Swapping residues in an antibody Fv against the fluoride channel FluC

The target is the fluoride-specific ion channel FluC from Polyangiaceae: MKLVWVCVGGALGSGARFLVTTWSLQRYGPAFPYGTLAVNIAGSFLLALLFQLSRSVTWLSPTLQMALGAGFMGGFTTYSTFNLELVQYAQNGQTRLAATYGAATLVGCLCAGFVGMHLGRLPSPR

The starting antibody Fv, numbered sequentially along each chain, is: VH: QVQLVQSGAEVKKPGASVKVSCKAFGYTFTDQIDHWVRQAPGQGLEWVGWIYDYYGVTNYAQKFQGRVTMTRDTSISTAYMELSRLRSDDTAVYYCARHMYGNPGSYIWGQGTMVTVSS VL: DIQMTQSPSSVSASVGDRVTIACRASESDDSYLNWYQQRPGKAPQLLIYAASNLASGVPSRFSGSGSGTDFTLTINSLQPEDFATYYCQQEYGGRYTFGGGTKLEIK

Predicted structure:
Amino acid sequence: MKLVWVCVGGALGSGARFLVTTWSLQRYGPAFPYGTLAVNIAGSFLLALLFQLSRSVTWLSPTLQMALGAGFMGGFTTYSTFNLELVQYAQNGQTRLAATYGAATLVGCLCAGFVGMHLGRLPSPR
Amino acid sequence: QVQLVQSGAEVKKPGASVKVSCKAFGYTFTDQIDHWVRQAPGQGLEWVGWIYDYYGVTNYAQKFQGRVTMTRDTSISTAYMELSRLRSDDTAVYYCARHMYGNPGSYIWGQGTMVTVSS
Amino acid sequence: DIQMTQSPSSVSASVGDRVTIACRASESDDSYLNWYQQRPGKAPQLLIYAASNLASGVPSRFSGSGSGTDFTLTINSLQPEDFATYYCQQEYGGRYTFGGGTKLEIK
Repeated sequence: MKLVWVCVGGALGSGARFLVTTWSLQRYGPAFPYGTLAVNIAGSFLLALLFQLSRSVTWLSPTLQMALGAGFMGGFTTYSTFNLELVQYAQNGQTRLAATYGAATLVGCLCAGFVGMHLGRLPSPR
Repeated sequence: QVQLVQSGAEVKKPGASVKVSCKAFGYTFTDQIDHWVRQAPGQGLEWVGWIYDYYGVTNYAQKFQGRVTMTRDTSISTAYMELSRLRSDDTAVYYCARHMYGNPGSYIWGQGTMVTVSS
Repeated sequence: DIQMTQSPSSVSASVGDRVTIACRASESDDSYLNWYQQRPGKAPQLLIYAASNLASGVPSRFSGSGSGTDFTLTINSLQPEDFATYYCQQEYGGRYTFGGGTKLEIK
């Protein structure tokens, strides 16, 4: 039963990543991987928020936490795509792009995580 | 080395459609952006659109909306551009140009395909 | 789609000269402005991406500069192989637009 909910969450997460990547390509063009950056930053925020909320609300059952965390965020964010994009920059001698993308991802995800942790500590209605 | 080879020259009548192919040799990844660019005889370059091979996502110049369709077949590393309702001012050399998604510093160009539209 | 105005439309110069080509965009965004070289009868080749970055294999005598709506391509110490047509191209909203081109001719 837990496996089914993790898989449902993962399918929805992967679908959301597809939509964000598609939208970012059509809005910002294909010259920089804004889609991958966006999902990783947003996912870092959401996972940190989920972590803190799990400690303060009761409607967030353990099964739902697993479906959202391991399921949805596992499908939505991607280190492997990010890493492949970096490897391709290195193989093509694009060291400035690799450094920019690596730094933007690292700093963006850390900052988003801290904000998510902070917001998840705010007073619960219960 | 990666090379892009385009289909041969085409002669078409006004109102017809043309489908130009662009096949990659020495590369099999789908994380590629294929641009299509045309050049009328004696004129400058004009961007037609691009396709992201992995998802099949496209973007077209406003001038070509409704007349152009870009597709791909990743199993044979080939991109396609189909232009419909041809007019005489569509006579041009059509180029494909490929780069990896998110990597704007390196392009590979095809040799060009002459499309002539005459009555 | 944006408009690109490129000037001059042609220039005559000698080997060893310094040549500057200008490009003006209708919208202010200096990300992803590219410069291309096209030799007669050949496909275009990328010279400069993102306003100022040299593409792979491009000689250092080529340089790009500018921001906002105004951009320049500079060729220092012109070589015989540099006689070609040059195009700017800007990306805006996921779409691309070329300038009208500048033909560089040998004097």

Every structure here is a computed model, and every binding outcome is a prediction rather than a measurement.

Round 1 makes the swaps H:Y55D, H:G102D and L:G94R, where H: and L: mark the binder's heavy and light chains and target residues go unprefixed. As a result, predicted affinity decreases sharply. In the starting design, H:Tyr55 rests against Phe18 and Thr21, the H:Gly102 backbone hydrogen-bonds to Pro30 and Tyr89, and L:Gly94 skims the stretch from Leu25 to Gly29. The variant cannot be placed reliably, so its contacts are unknown, though three new charges may be hard to accommodate here. The starting Fv remains the working design.

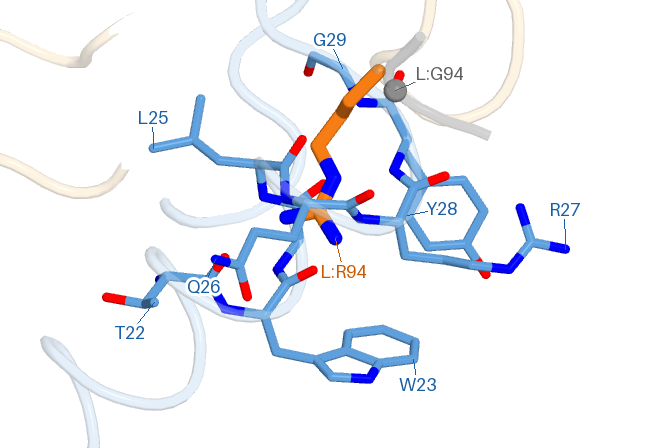
L:G94R overlaid on the earlier pose near target residues Leu25 to Gly29, with the old side chain gray, the new one orange and the target blue. Dashes in these pictures mark polar contacts in a single prediction; the text counts only contacts that most of the models share.

In round 2, carrying H:P104H, the binder is predicted to bind more strongly than the working design. The proline, in CDR-H3, lies against Ala31 and Leu97. Histidine keeps the Ala31 contact and adds a hydrogen bond between their backbones. Proline has a constrained backbone and no amide hydrogen, so replacing it plausibly lets the two loops pair. That seems to outweigh a lost bond from L:Tyr49 to Gln94 and the approach of H:Asp31 to the similarly charged Glu85. The swap is kept.

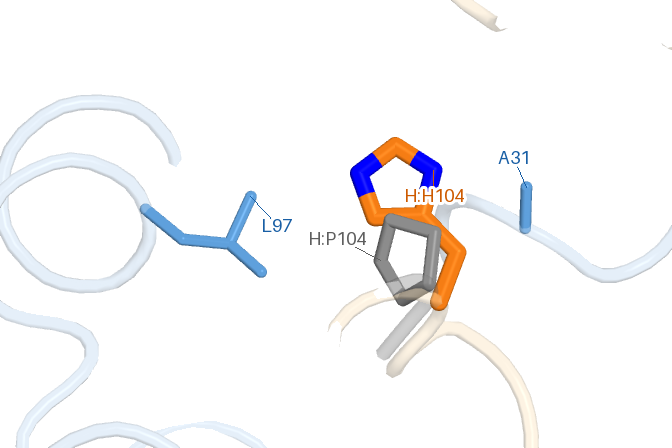
H:P104H beside target Ala31 and Leu97.

What is modeled in round 3 is H:G102L with H:H104D and H:G105D, and the set appears to leave binding about the same. Leucine gains packing against Glu85 and Tyr89, but the pose shifts and the backbone bonds to Pro30 and Ala31 disappear. Both aspartates only graze the target around Gln94. Gains and losses may cancel, and the working design stays.

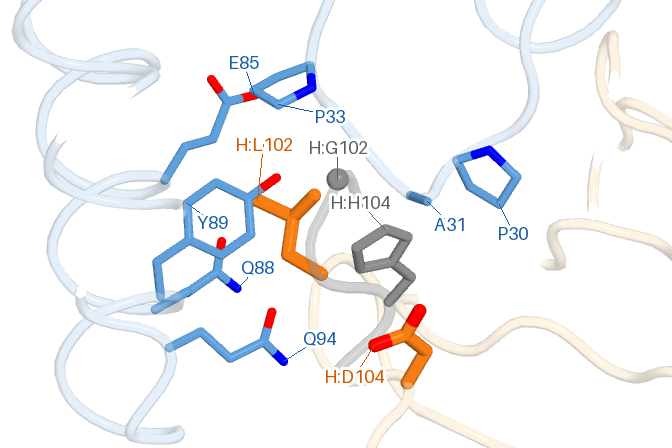
H:G102L and H:H104D with target Pro30, Ala31, Glu85, Tyr89 and Gln94.

The expected effect of H:Y55Q and H:H99P, in round 4, is that binding gets much weaker. Glutamine hardly reaches Phe18 and Thr21, the helical surface that the tyrosine ring covers from CDR-H2. Proline gives up the histidine's contact with Pro30, and the binder shifts. Either loss of packing could be responsible, and neither swap is kept.

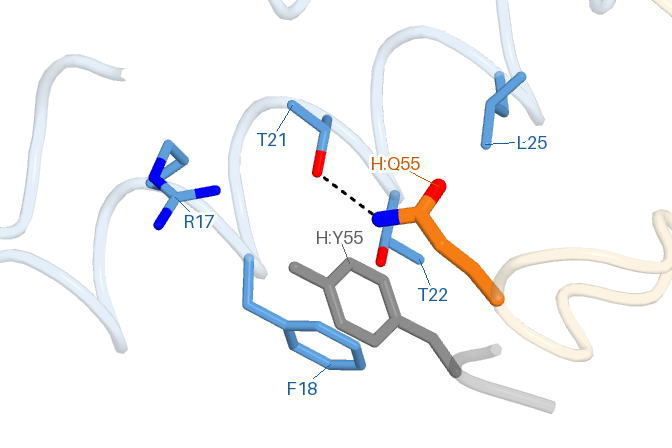
H:Y55Q facing target Phe18, Thr21 and Leu25.

In round 5, as a result of H:N103D, H:H104P and L:Y32F, predicted affinity decreases. Aspartate stays against Tyr89 but bonds to Asn92 instead of Gln94. The returning proline loses the backbone bond to Ala31, and phenylalanine, lacking a hydroxyl, loses the bond to Tyr34. Round 2 makes the proline a reasonable suspect, although the other swaps may contribute. All are dropped.

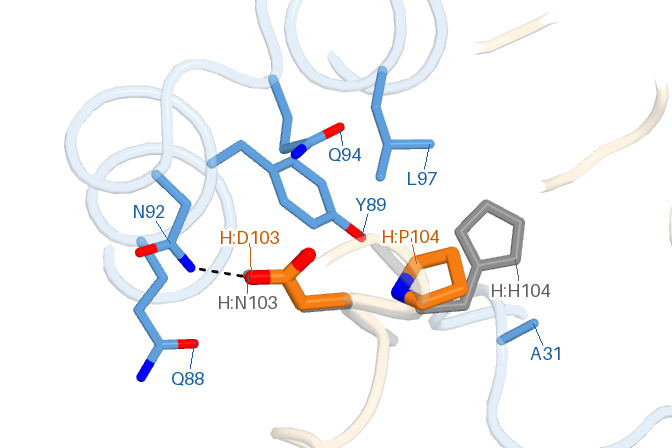
H:N103D and H:H104P among target Ala31, Tyr89, Asn92 and Gln94.

Carrying H:F29I, H:D31S and L:G93E, the round 6 binder forms a weaker modeled interaction than the working design. The charges look improved, since serine removes an acid near Glu85 and the new glutamate forms a salt bridge with Arg27. However, H:Tyr55 leaves Thr21, and CDR-H3 loses hydrogen bonds to Gly35 and Tyr89. H:Phe29 has no steady target contact, so replacing it could matter through loop shape. An attractive charge pair does not guarantee a net gain, and the set is discarded.

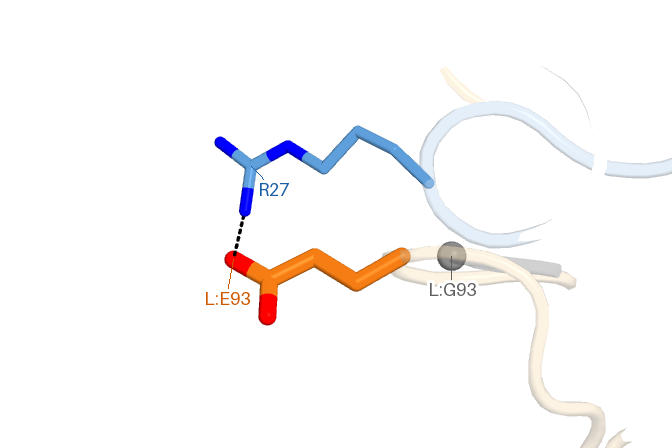
L:G93E next to target Arg27.

Round 7 models H:H99F alone, and it appears to impair binding. Histidine touches Pro30, whereas phenylalanine finds no lasting partner, and the nearby bonds from H:Tyr101 to Gly35 and H:Gly102 to Tyr89 vanish. The smaller, polar ring may help hold CDR-H3 in shape, so histidine stays.

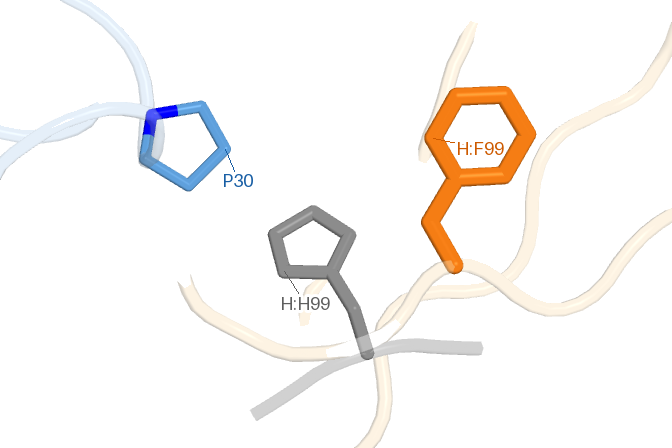
H:H99F near target Pro30.

In round 8, the predicted effect of H:W50I, H:Y55E and H:Y101S is that binding gets far weaker. These swaps remove three aromatic side chains that together cover Phe18, Thr21, Leu25, Pro30 and Pro33. Smaller or charged replacements probably suit this largely nonpolar surface poorly, but the variant has no dependable pose to inspect. The working design is unchanged.

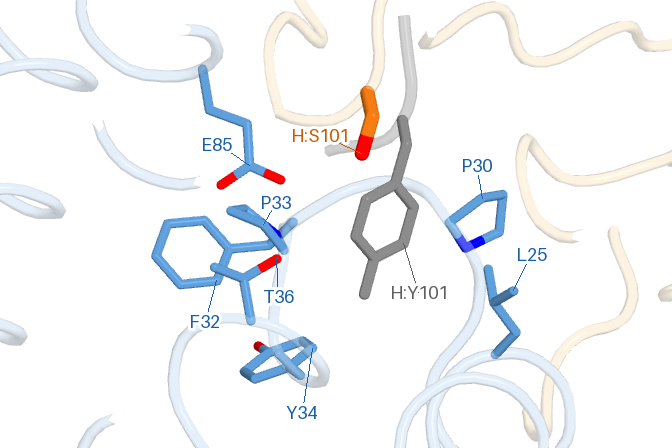
H:Y101S overlaid on the earlier pose, with target Leu25, Pro30 and Pro33.

As a result of H:N103H and L:N53Y in round 9, computed affinity decreases. Histidine trades the asparagine's bond to Gln94 for bonds to Asn92 and the Gln88 backbone. In CDR-L2, tyrosine leans on Arg96 where asparagine made a hydrogen bond. The original polar partners may be worth more, but the contacts do not clearly explain the decline. Both asparagines stay.

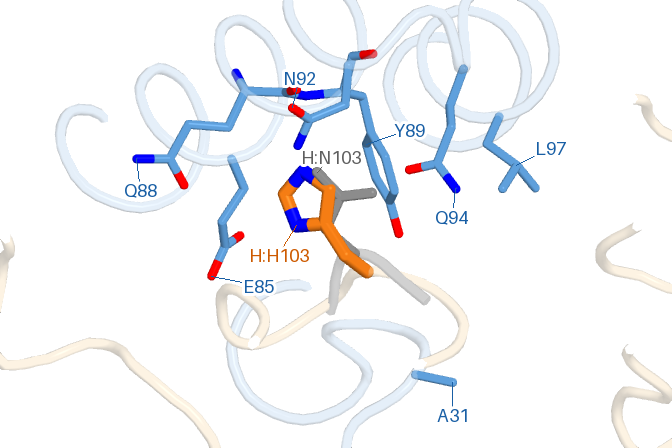
H:N103H with target Gln88, Tyr89, Asn92 and Gln94.

Carrying H:G102L and H:S106Y in round 10, the binder is expected to hold the target more tightly than the working design. Leucine lays a side chain against Glu85 and Tyr89 where glycine has none, and its backbone bonds to Gln94 in place of Pro30 and Tyr89. The pose shifts, so H:Tyr55 spreads onto Thr22 and Leu25 and H:Asp31 leaves Glu85, while H:His99 lets go of Pro30. H:Tyr106 makes no stable contact, but this round alone cannot separate the two swaps. Both are carried forward.

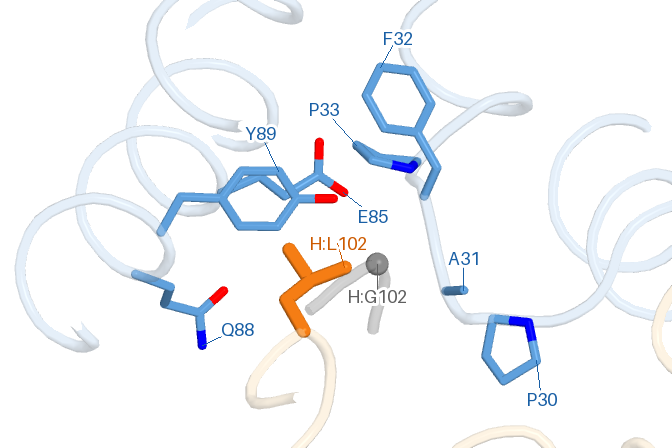
H:G102L among target Pro30, Glu85 and Tyr89.

What is modeled in round 11 is H:Y55W, H:V57A and L:Y49F, and together they appear to impair binding severely. Tryptophan retains only Phe18 from the tyrosine's patch, and alanine retains only Gln26 from the valine's. Both positions thus release Thr22 and Leu25. The framework phenylalanine settles against Gln94, but that seems too little to repay the poorer fit along the helix. Nothing is kept.

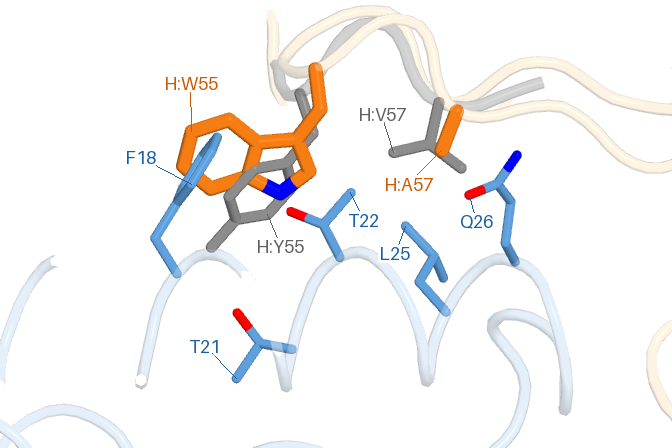
H:Y55W and H:V57A along target Phe18, Thr21, Thr22, Leu25 and Gln26.

The expected effect of H:N59G, L:Y32F and L:G93L, in round 12, is that binding gets stronger. In CDR-L3, leucine packs against Tyr28, which glycine only brushed, and neighboring L:Gly94 gains a backbone bond to the same residue. In CDR-L1, phenylalanine touches Leu97 as well as Ala31, and L:Asp30 gains a salt bridge with Arg96. The heavy chain loses hydrogen bonds to Gln26, so broader light-chain contact probably more than compensates.

Notice that L:Y32F also appears in round 5. By now the tyrosine no longer bonds to Tyr34, which may make its hydroxyl cheaper to remove. No single swap can take the credit, and all three enter the working design.

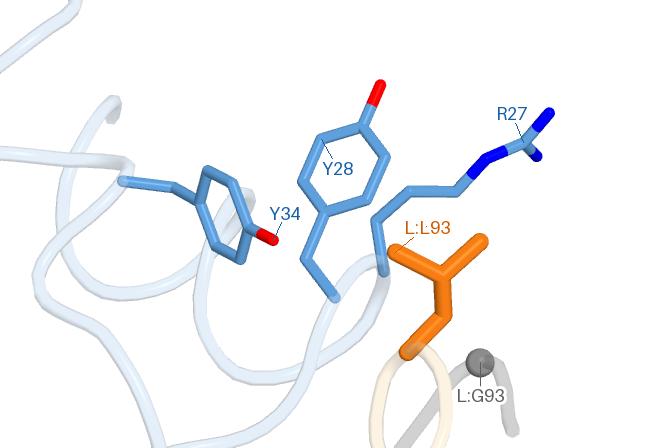
L:G93L beside target Arg27, Tyr28 and Tyr34.

In round 13, as a result of H:W50L, H:L102V and L:Y96V, predicted affinity falls steeply. Beforehand, H:Trp50 covers Gly29 and Pro30, H:Leu102 meets Glu85 and Tyr89, and L:Tyr96 sits at the edge of Pro30 and Ala31. Each replacement is smaller and could leave a gap, although no trustworthy pose emerges to confirm this. The swaps are set aside.

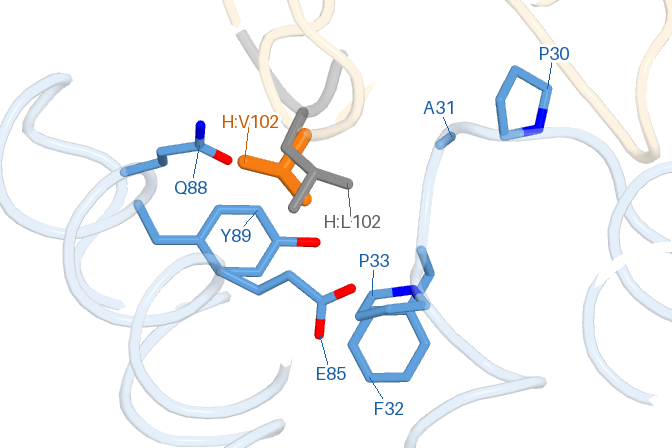
H:L102V with target Pro30, Glu85 and Tyr89.

Carrying H:W50V, H:Y55L and H:L102V, the round 14 binder is predicted to bind far more weakly than the working design. Its placement is again uncertain. All three replacements are hydrophobic, which suggests that hydrophobicity alone cannot stand in for the broad rings and the leucine's reach. The working design stays.

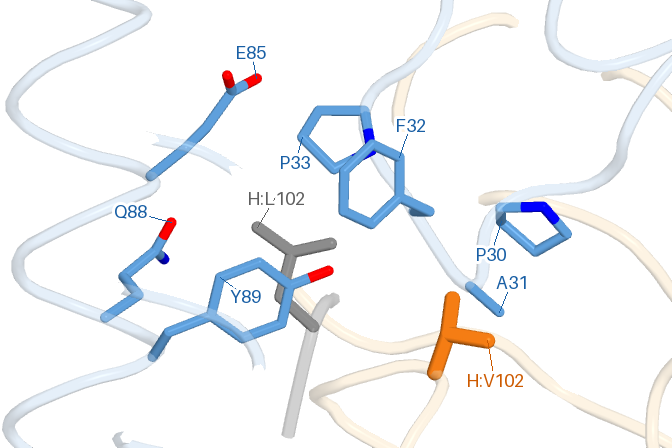
H:L102V overlaid on the earlier pose, near target Pro33, Glu85 and Tyr89.

Round 15 models L:D30E, and it appears to leave binding essentially unaffected. Both acids form the salt bridge with Arg96, whose flexible side chain can presumably absorb the difference in length. Aspartate is retained.

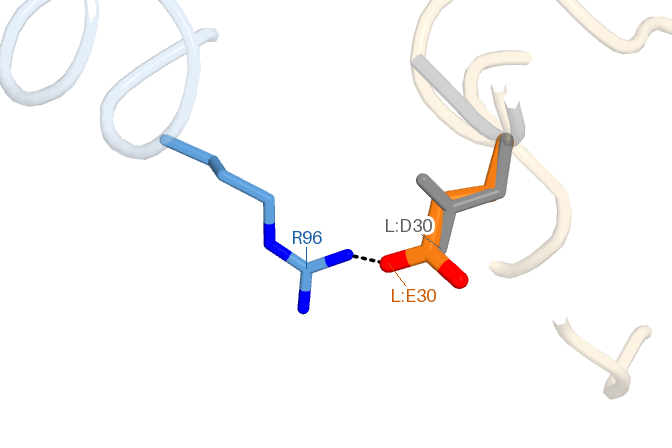
L:D30E opposite target Arg96.

In round 16, the predicted effect of H:Y106S is that binding gets neither stronger nor weaker. Neither residue engages the target steadily. This reversal points to H:G102L as the useful swap in round 10, and hints that the aspartates offset its benefit in round 3. Tyrosine remains in the working design.

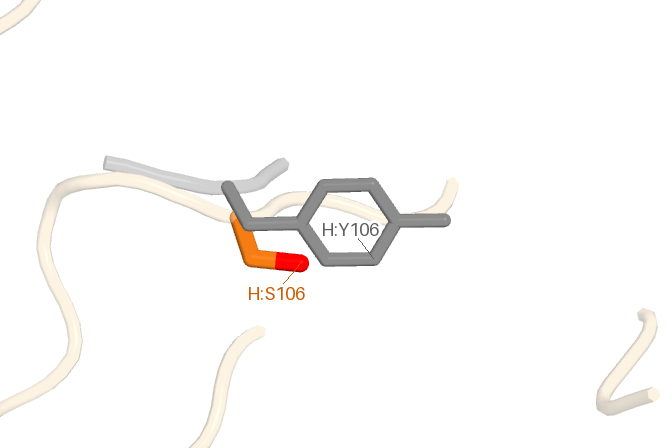
H:Y106S, with no target residue close enough to draw.

As a result of H:L102I in round 17, predicted affinity decreases greatly. Isoleucine still touches Glu85 and Tyr89 and adds Ala31, Phe32 and Pro33. Its backbone, however, bonds to Pro30 instead of Gln94, and the salt bridge from L:Asp30 to Arg96 is lost. Branching next to the backbone may force a less favorable loop arrangement despite the extra contacts. Valine branches the same way, which fits rounds 13 and 14, though other swaps accompany it there. Leucine stays.

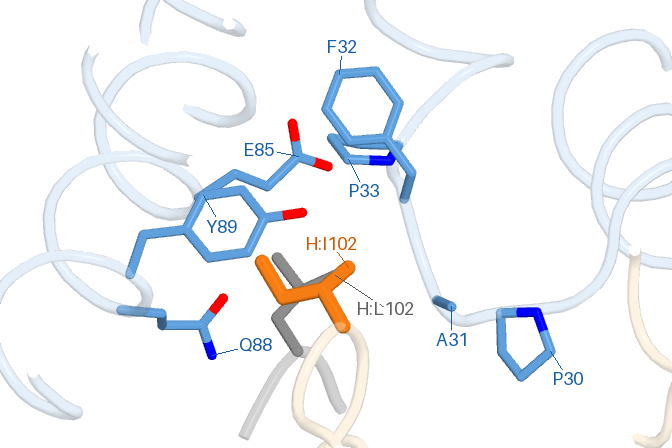
H:L102I among target Pro30, Ala31, Phe32, Pro33, Glu85 and Tyr89.

The best design overall is the one from round 12, which is predicted to bind far better than the start and has a confidently modeled interface. It carries H:N59G, H:G102L, H:P104H, H:S106Y, L:Y32F and L:G93L: VH: QVQLVQSGAEVKKPGASVKVSCKAFGYTFTDQIDHWVRQAPGQGLEWVGWIYDYYGVTGYAQKFQGRVTMTRDTSISTAYMELSRLRSDDTAVYYCARHMYLNHGYYIWGQGTMVTVSS VL: DIQMTQSPSSVSASVGDRVTIACRASESDDSFLNWYQQRPGKAPQLLIYAASNLASGVPSRFSGSGSGTDFTLTINSLQPEDFATYYCQQEYLGRYTFGGGTKLEIK

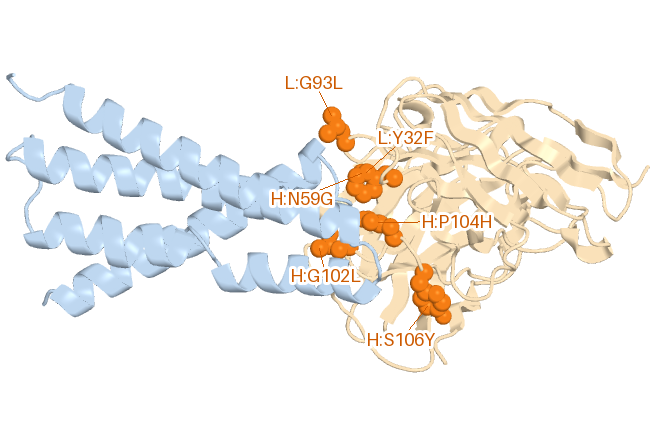
The whole final complex, with the target pale blue, the binder pale orange and side chains that differ from the start as orange spheres.

Against this target, the predictions favor closely fitted nonpolar packing supported by backbone hydrogen bonds. The helix from Phe18 to Gln26 is best served by H:Tyr55, with H:Tyr52 and H:Val57 alongside. The loop around Pro30 and Ala31 takes the broad ring of H:Trp50 and prefers H:His104 to proline. Glu85 and Tyr89 favor H:Leu102, while H:Tyr101 supplies a hydrogen bond to Glu85. On the light chain, the favored combination puts L:Leu93 on Tyr28, L:Phe32 on Ala31 and Leu97, and either acid at position 30 opposite Arg96. Heavy position 106 accepts serine or tyrosine.

The predictions disfavor isoleucine at heavy position 102 and phenylalanine at heavy position 99, each tested alone. They also disfavor every combination that replaces H:Trp50 or H:Tyr55, although those swaps are never isolated. No set that adds charged side chains improves predicted binding, so the models favor getting shape and packing in place before adding charge.